Student: The target is a glutathione transferase from Agaricomycetes.

Target sequence: MVLKLYGNAVSPCTHRVALVLNEKEVPFEFHSIEFAKIEHKSPSYLEKQPFGQVPYIEDDDGFILYESRAIALYIATKYPDQGTKGLVPTDPKANALFHQAVYVEVTHFDDPAAKVTFEKNVKPKYFKGPVDEAYIEKLSNTLDAKLSVYDKILEKQKYLAGEELTLADLYHLPYGVQLAPIGIKNLVEKPNVSRWFKELEERKSWLDVKKTFNIQ

Starting binder: MEYLITKKQVRTMANYLFPGDKEAKKKYEEILKDDDEYLSEEKVKAVIKIIEGKDKKAVAKFFVYMGDL

Predicted complex (target, then binder):
Amino acid sequence: MVLKLYGNAVSPCTHRVALVLNEKEVPFEFHSIEFAKIEHKSPSYLEKQPFGQVPYIEDDDGFILYESRAIALYIATKYPDQGTKGLVPTDPKANALFHQAVYVEVTHFDDPAAKVTFEKNVKPKYFKGPVDEAYIEKLSNTLDAKLSVYDKILEKQKYLAGEELTLADLYHLPYGVQLAPIGIKNLVEKPNVSRWFKELEERKSWLDVKKTFNIQ
Amino acid sequence: MEYLITKKQVRTMANYLFPGDKEAKKKYEEILKDDDEYLSEEKVKAVIKIIEGKDKKAVAKFFVYMGDL
Repeated sequence: MVLKLYGNAVSPCTHRVALVLNEKEVPFEFHSIEFAKIEHKSPSYLEKQPFGQVPYIEDDDGFILYESRAIALYIATKYPDQGTKGLVPTDPKANALFHQAVYVEVTHFDDPAAKVTFEKNVKPKYFKGPVDEAYIEKLSNTLDAKLSVYDKILEKQKYLAGEELTLADLYHLPYGVQLAPIGIKNLVEKPNVSRWFKELEERKSWLDVKKTFNIQ
Repeated sequence: MEYLITKKQVRTMANYLFPGDKEAKKKYEEILKDDDEYLSEEKVKAVIKIIEGKDKKAVAKFFVYMGDL
């Protein structure tokens, strides 16, 4: 039996899990959750994912886990010797710097990036309400300030946690690739951020996610 | 058993998808008129039918893009 990824083809968090599965060369089956029937809010679904969201996995032994970053950590830890190695450092100081970079991603990048992509890409496409230009400007300025800090960090080291690629770097891909198409150029205009993010985008693991989920 | 969806969320969804649609509002308000905060499966299916009659993919669009991703 193979690991089952329960998610949605347009879900950035689903893409994050698939990316790490590809990095670790772990085969999986994708199972699409149909939001049209509100299945993800049903009592039976909530036994698997109590927040009524995607994704969750069912491992080949029946182990259920949700939270895309927790799933990624589980996969990378379970398969230390296959695929890309070193994604979760084990030296105590390297591990601490890795976790520091994970929380940097969650609080300084993901929050403004997810919100601005929703306001600019999702909200106008699917909803008829007015565009909140002041809020978009605030989010864009916040993200620019954060990525200016990233640029100084990445001037001094190859990746966010040091000289080695970790999950913390990879976590930026799903929302990061959505920024340039909506006119937010910080990932392509800041020299060290641009070098770093371009390398991530060009990884086979990400190119395979794009193919699997028909991402442009 | 109850779905993790509230009457407030249904009203919010309908207002964003079909602003000013009095006919649709009358239909889903009839379904939502009891005192329960959360919807039973029966009420969820009834709401889906009304919303899909207006836009076949509207329910999926709402949840995929309102933060359940």

Tutor: All structures and outcomes here are computed predictions, with no experiment to confirm them.

Student: The first candidate has L4H and V64F. Binder loop residue L4 touches target K41 and L46, hydrogen-bonding backbone to backbone with K41; V64, in helix 4, has no steady contact. Do these edits improve or worsen binding?

Tutor: They worsen predicted binding. No reliable pose emerges, so contacts cannot say why.

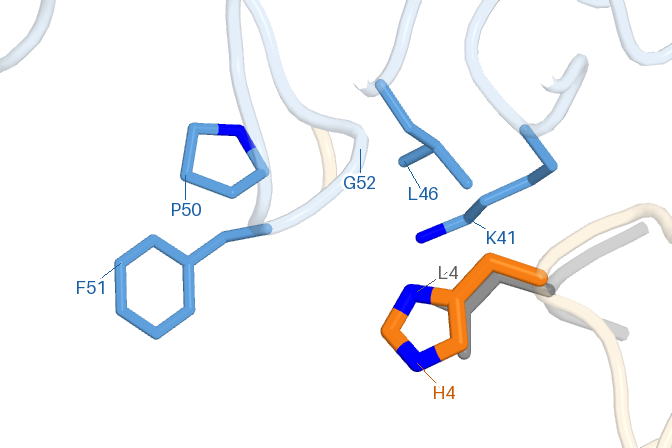
L4H near target K41 and L46, with the old side chain gray, the new one orange and target residues blue. Each close-up shows one of several predicted models, with close polar atoms joined by dashes; the text goes by what most predictions agree on, which may be fewer bonds.

Student: Binder loop residue Y3 lies against target I38, K41, S42 and P43. Loop residue D68 hydrogen-bonds to target H40 and V54 and salt-bridges K41. Do Y3D and D68H leave the target bound more firmly?

Tutor: No, far less firmly, by prediction, and the pose is uncertain. Losing aromatic packing, a charge pair or both could be responsible.

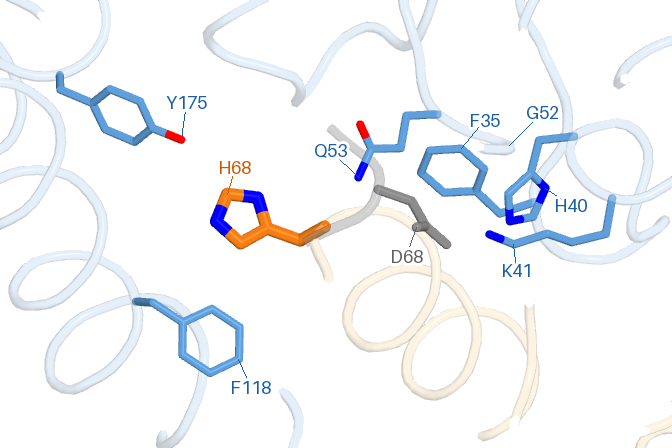
D68H near target F35, H40, K41 and Q53.

Student: Suppose L4A and L17A shorten the leucine on target K41 and L46 and the helix 1 leucine on target F127. Would the binder be poorer?

Tutor: No, it is predicted to be about as good, so the start remains the incumbent. A17 loses target F127, while A4 keeps the backbone bond and touches L46. Neither leucine seems essential.

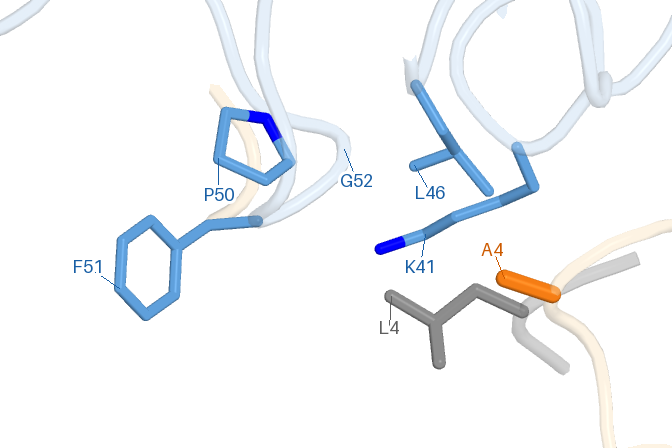
L4A near target K41, L46 and F51.

Student: What about the loop edits I5E and M66W? I5 grazes target I38, and M66 has no regular partner.

Tutor: They greatly worsen predicted binding, leaving no trustworthy pose. A charge beside nonpolar I38 or tryptophan's bulk might be the cause.

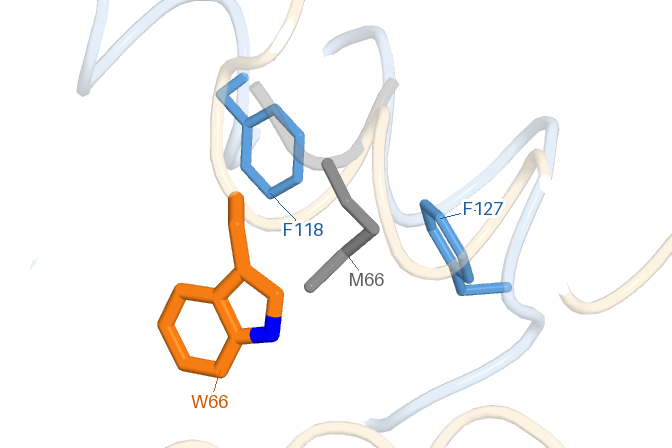
M66W near target F118 and F127.

Student: L4Q changes the leucine on target K41 and L46, and V44Q a helix 3 valine on target I38. Is the hold firmer than the incumbent's?

Tutor: No, about as firm in the prediction. Q4 keeps the backbone bond and target L46, while Q44 leaves I38. The binder shifts, and new contacts, including its I5 on target K41, may compensate.

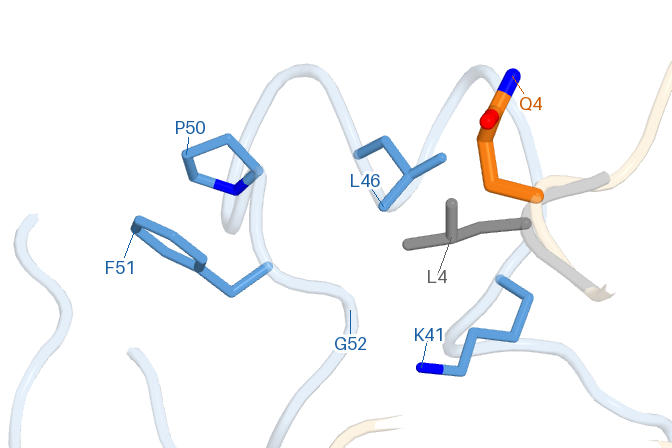
L4Q near target K41, L46 and F51.

Student: Binder Y16, in helix 1, touches target F127, and terminal L69 touches target V10, S11 and F35. Would Y16Q with L69Q make a poorer binder?

Tutor: No, modelled binding is about the same. Q16 still meets target F127, and Q69 touches S11 and P12, with backbone hydrogen bonds to S11 and C13. Polar contacts may replace the lost packing.

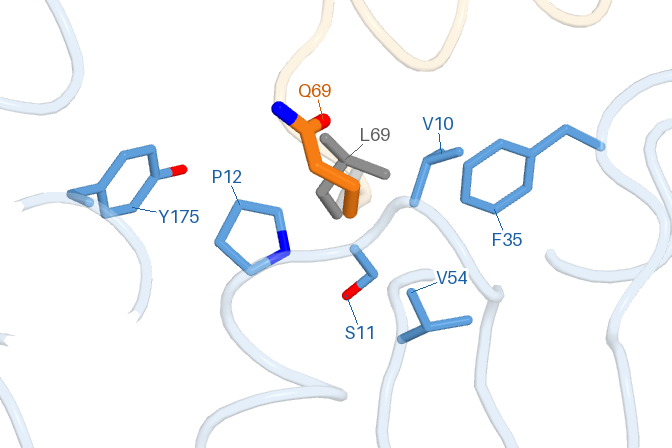
L69Q near target V10, S11, P12 and F35.

Student: Can you tell me whether I51L with G67D improves or worsens binding? I51, in helix 3, has no lasting contact, and loop residue G67 just brushes target Q53.

Tutor: It greatly improves predicted binding, and this candidate becomes the incumbent. L51 reaches target I38, while D67 salt-bridges K41 and makes a backbone hydrogen bond to Q53. The pose shifts, bringing binder Y16 onto target F118, and binder K57 and A58 onto target Y126. An acid facing lysine is a plausible reason, but neither edit is tested alone.

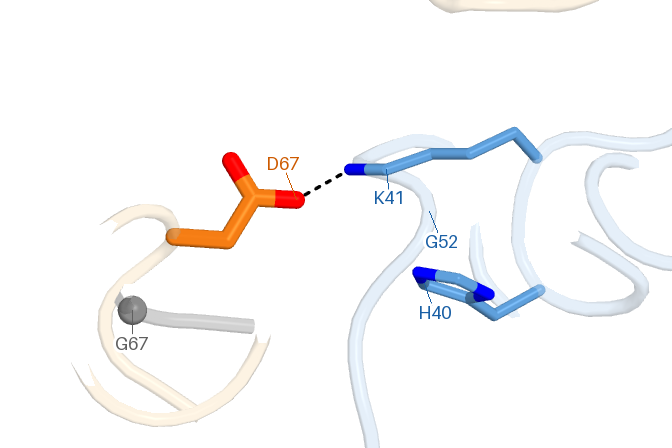
G67D near target H40, K41 and G52.

Student: Binder I48, in helix 3, rests on target K37 and I38, and V59, in helix 4, on target A36. Do I48V and V59I give a firmer hold than the new incumbent's?

Tutor: Yes, a firmer predicted hold, and both carry forward. V48 keeps the same partners, while I59 adds target F35, perhaps because its extra carbon reaches the ring. Binder K61 also gains target V10, although binder D67 and L69 each lose a backbone hydrogen bond.

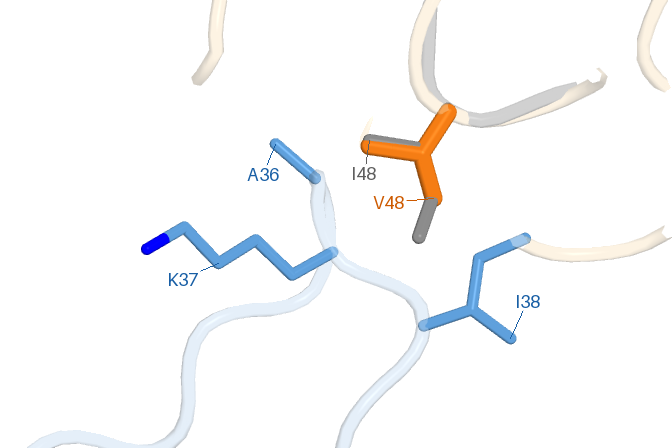
I48V near target A36, K37 and I38.

Student: Suppose D55I and K61W are present. Loop residue D55 skims target Y126, and K61, in helix 4, lies against target V10, V122 and Y126. Is the binder poorer?

Tutor: Yes, far poorer in the prediction. I55 has no steady contact and W61 keeps the lysine's partners, so contacts explain little. The ring may fit awkwardly, or the aspartate may support its loop.

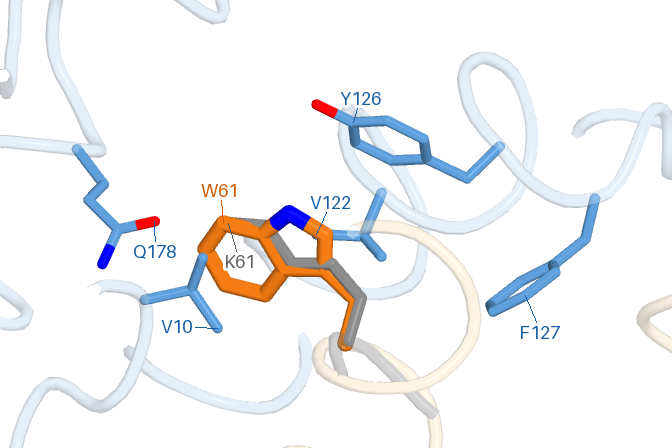
K61W near target V10, V122 and Y126.

Student: Do V47D and F63V help or hurt? V47, in helix 3, lightly touches target I38; F63, in helix 4, sits against target F35, H40 and K41.

Tutor: They hurt predicted binding badly, and no dependable pose results. Valine may leave a gap where the ring sits, and aspartate may disturb nonpolar packing.

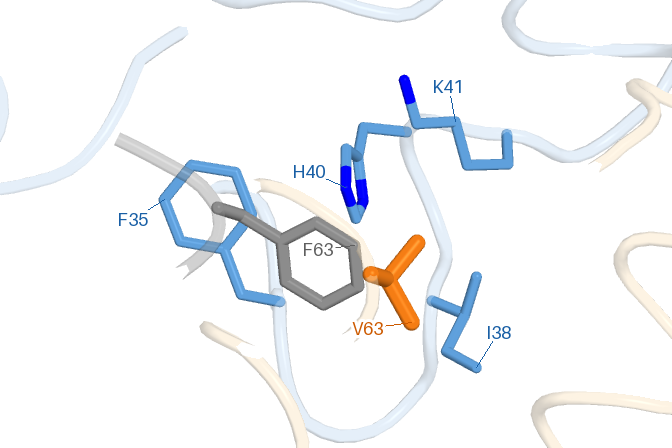
F63V, laid onto the earlier design's pose, near target F35, I38, H40 and K41.

Student: I'm curious whether K61L with L69Q holds the target more firmly. K61 touches target V10, V122 and Y126, while L69 now lacks a steady partner.

Tutor: No, about as firmly, as computed, so the incumbent stays. L61 keeps those partners, suggesting that lysine's carbon chain matters more here than its charge. Q69 only grazes target C13, Q53 and V54.

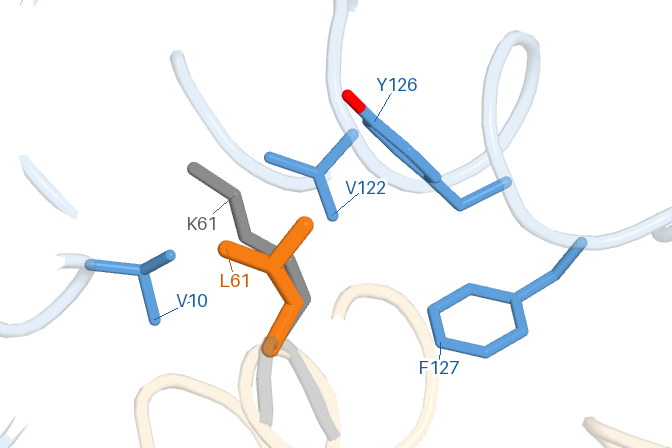
K61L near target V10, V122 and Y126.

Student: Binder V48 touches target K37 and I38, and binder I59 touches target F35 and A36. Would V48R with I59V make a poorer binder?

Tutor: Yes, it is predicted to be poorer. R48 keeps its partners and adds a hydrogen bond to target K37's backbone, but V59 loses F35. That fits a useful role for isoleucine, though arginine could carry its own cost.

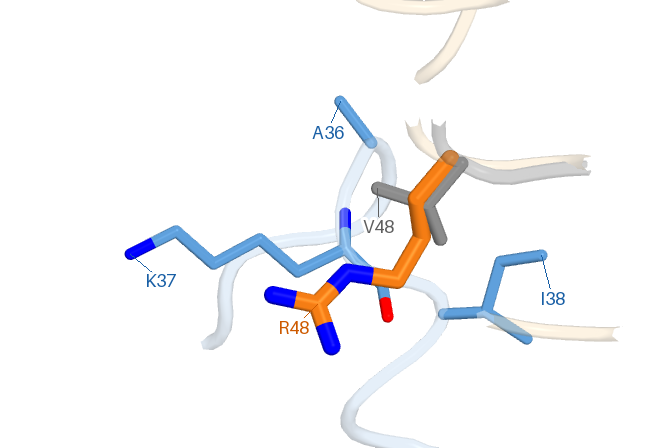
V48R near target A36, K37 and I38.

Student: How do L4D and A60F affect binding? L4 bonds to target K41's backbone and now touches L46 and F51; A60, in helix 4, touches target F35.

Tutor: They sharply worsen predicted binding. D4 keeps the bond and L46 but loses F51. F60 spans target V10, F35 and Y126, and the pose shifts, taking binder K57 and A58 off Y126. The ring may displace the helix, though the new charge could also hurt.

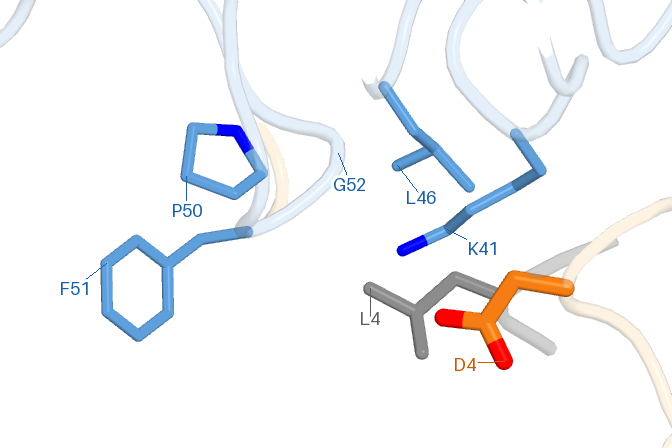
L4D near target K41, L46 and F51.

Student: A60V and F63M change residues that both touch target F35, with F63 also on target H40 and K41. Is the target bound more firmly?

Tutor: No, the modelled hold is far weaker. V60 moves to target A36 and Y126, M63 trades K41 for I38, and the shifted binder's V44 and V48 lose their contacts. Crowding at position 60 or loss of the flat ring could explain it.

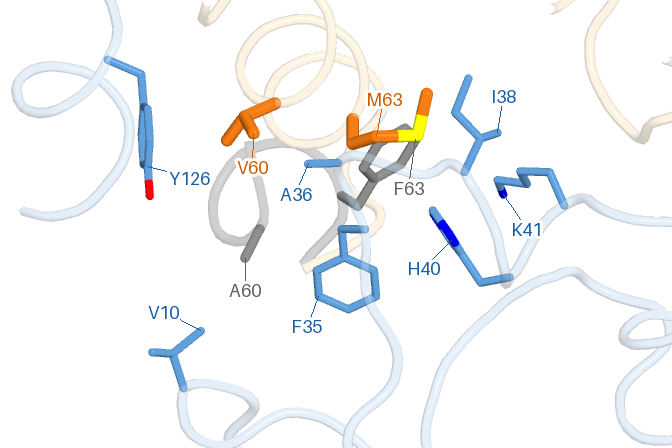
F63M and A60V near target F35, A36, I38, H40 and Y126.

Student: Suppose K61L comes with V64I. K61 touches target V10, V122 and Y126, and V64 now touches target S11 and F35. Would binding suffer?

Tutor: No, it is expected to be about as good. Both positions keep their partners and I64 adds target V10, but binder Y65 loses target T117 and its hydrogen bond to Q178. Gains and losses may cancel.

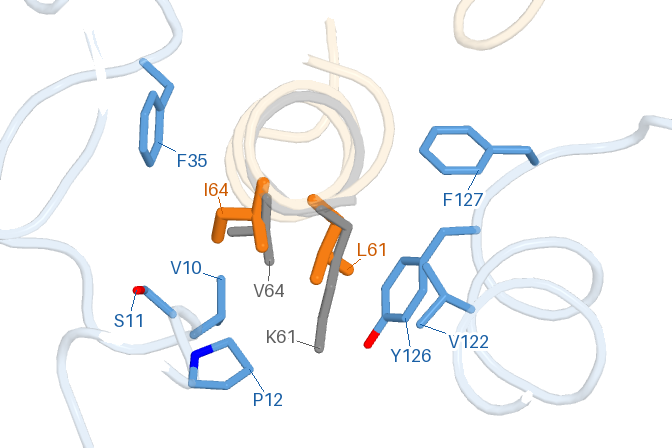
V64I and K61L near target V10, S11, F35, V122 and Y126.

Student: Which design is best overall?

Tutor: The incumbent carrying I48V, I51L, V59I and G67D, predicted to bind far better than the start.

Final binder: MEYLITKKQVRTMANYLFPGDKEAKKKYEEILKDDDEYLSEEKVKAVVKILEGKDKKAIAKFFVYMDDL

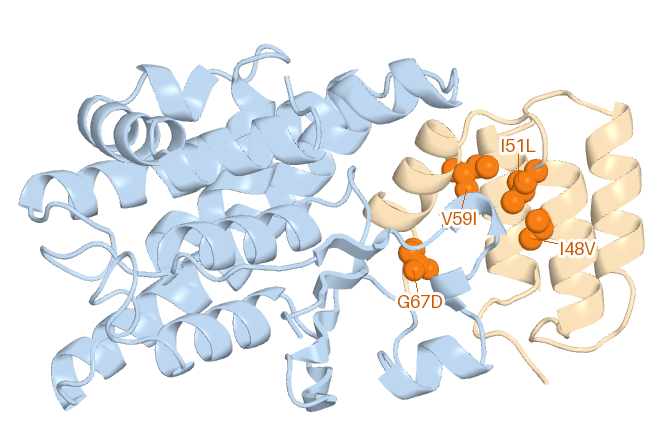
The final complex, with the target pale blue, the binder pale orange and side chains that differ from the start as orange spheres.

Student: What does this target want from a binder?

Tutor: The predictions favor broad nonpolar packing, plus an acid facing target K41, here binder D67. Around target F35, they favor isoleucine at binder position 59, a small residue at 60 and phenylalanine at 63. Binder Y3, I5, V44 and V48 cover target I38, while binder Y16 and Y65 meet the patch around target F118. Position 4 supplies a backbone bond and tolerates alanine or glutamine; position 61 accepts lysine or leucine against target V122 and Y126.

They disfavor candidates with acids at binder positions 3, 4, 5 or 47, larger residues at 60, tryptophan at 61 or 66, or no ring at 63. Because every candidate pairs its edits, each single-position preference remains an inference.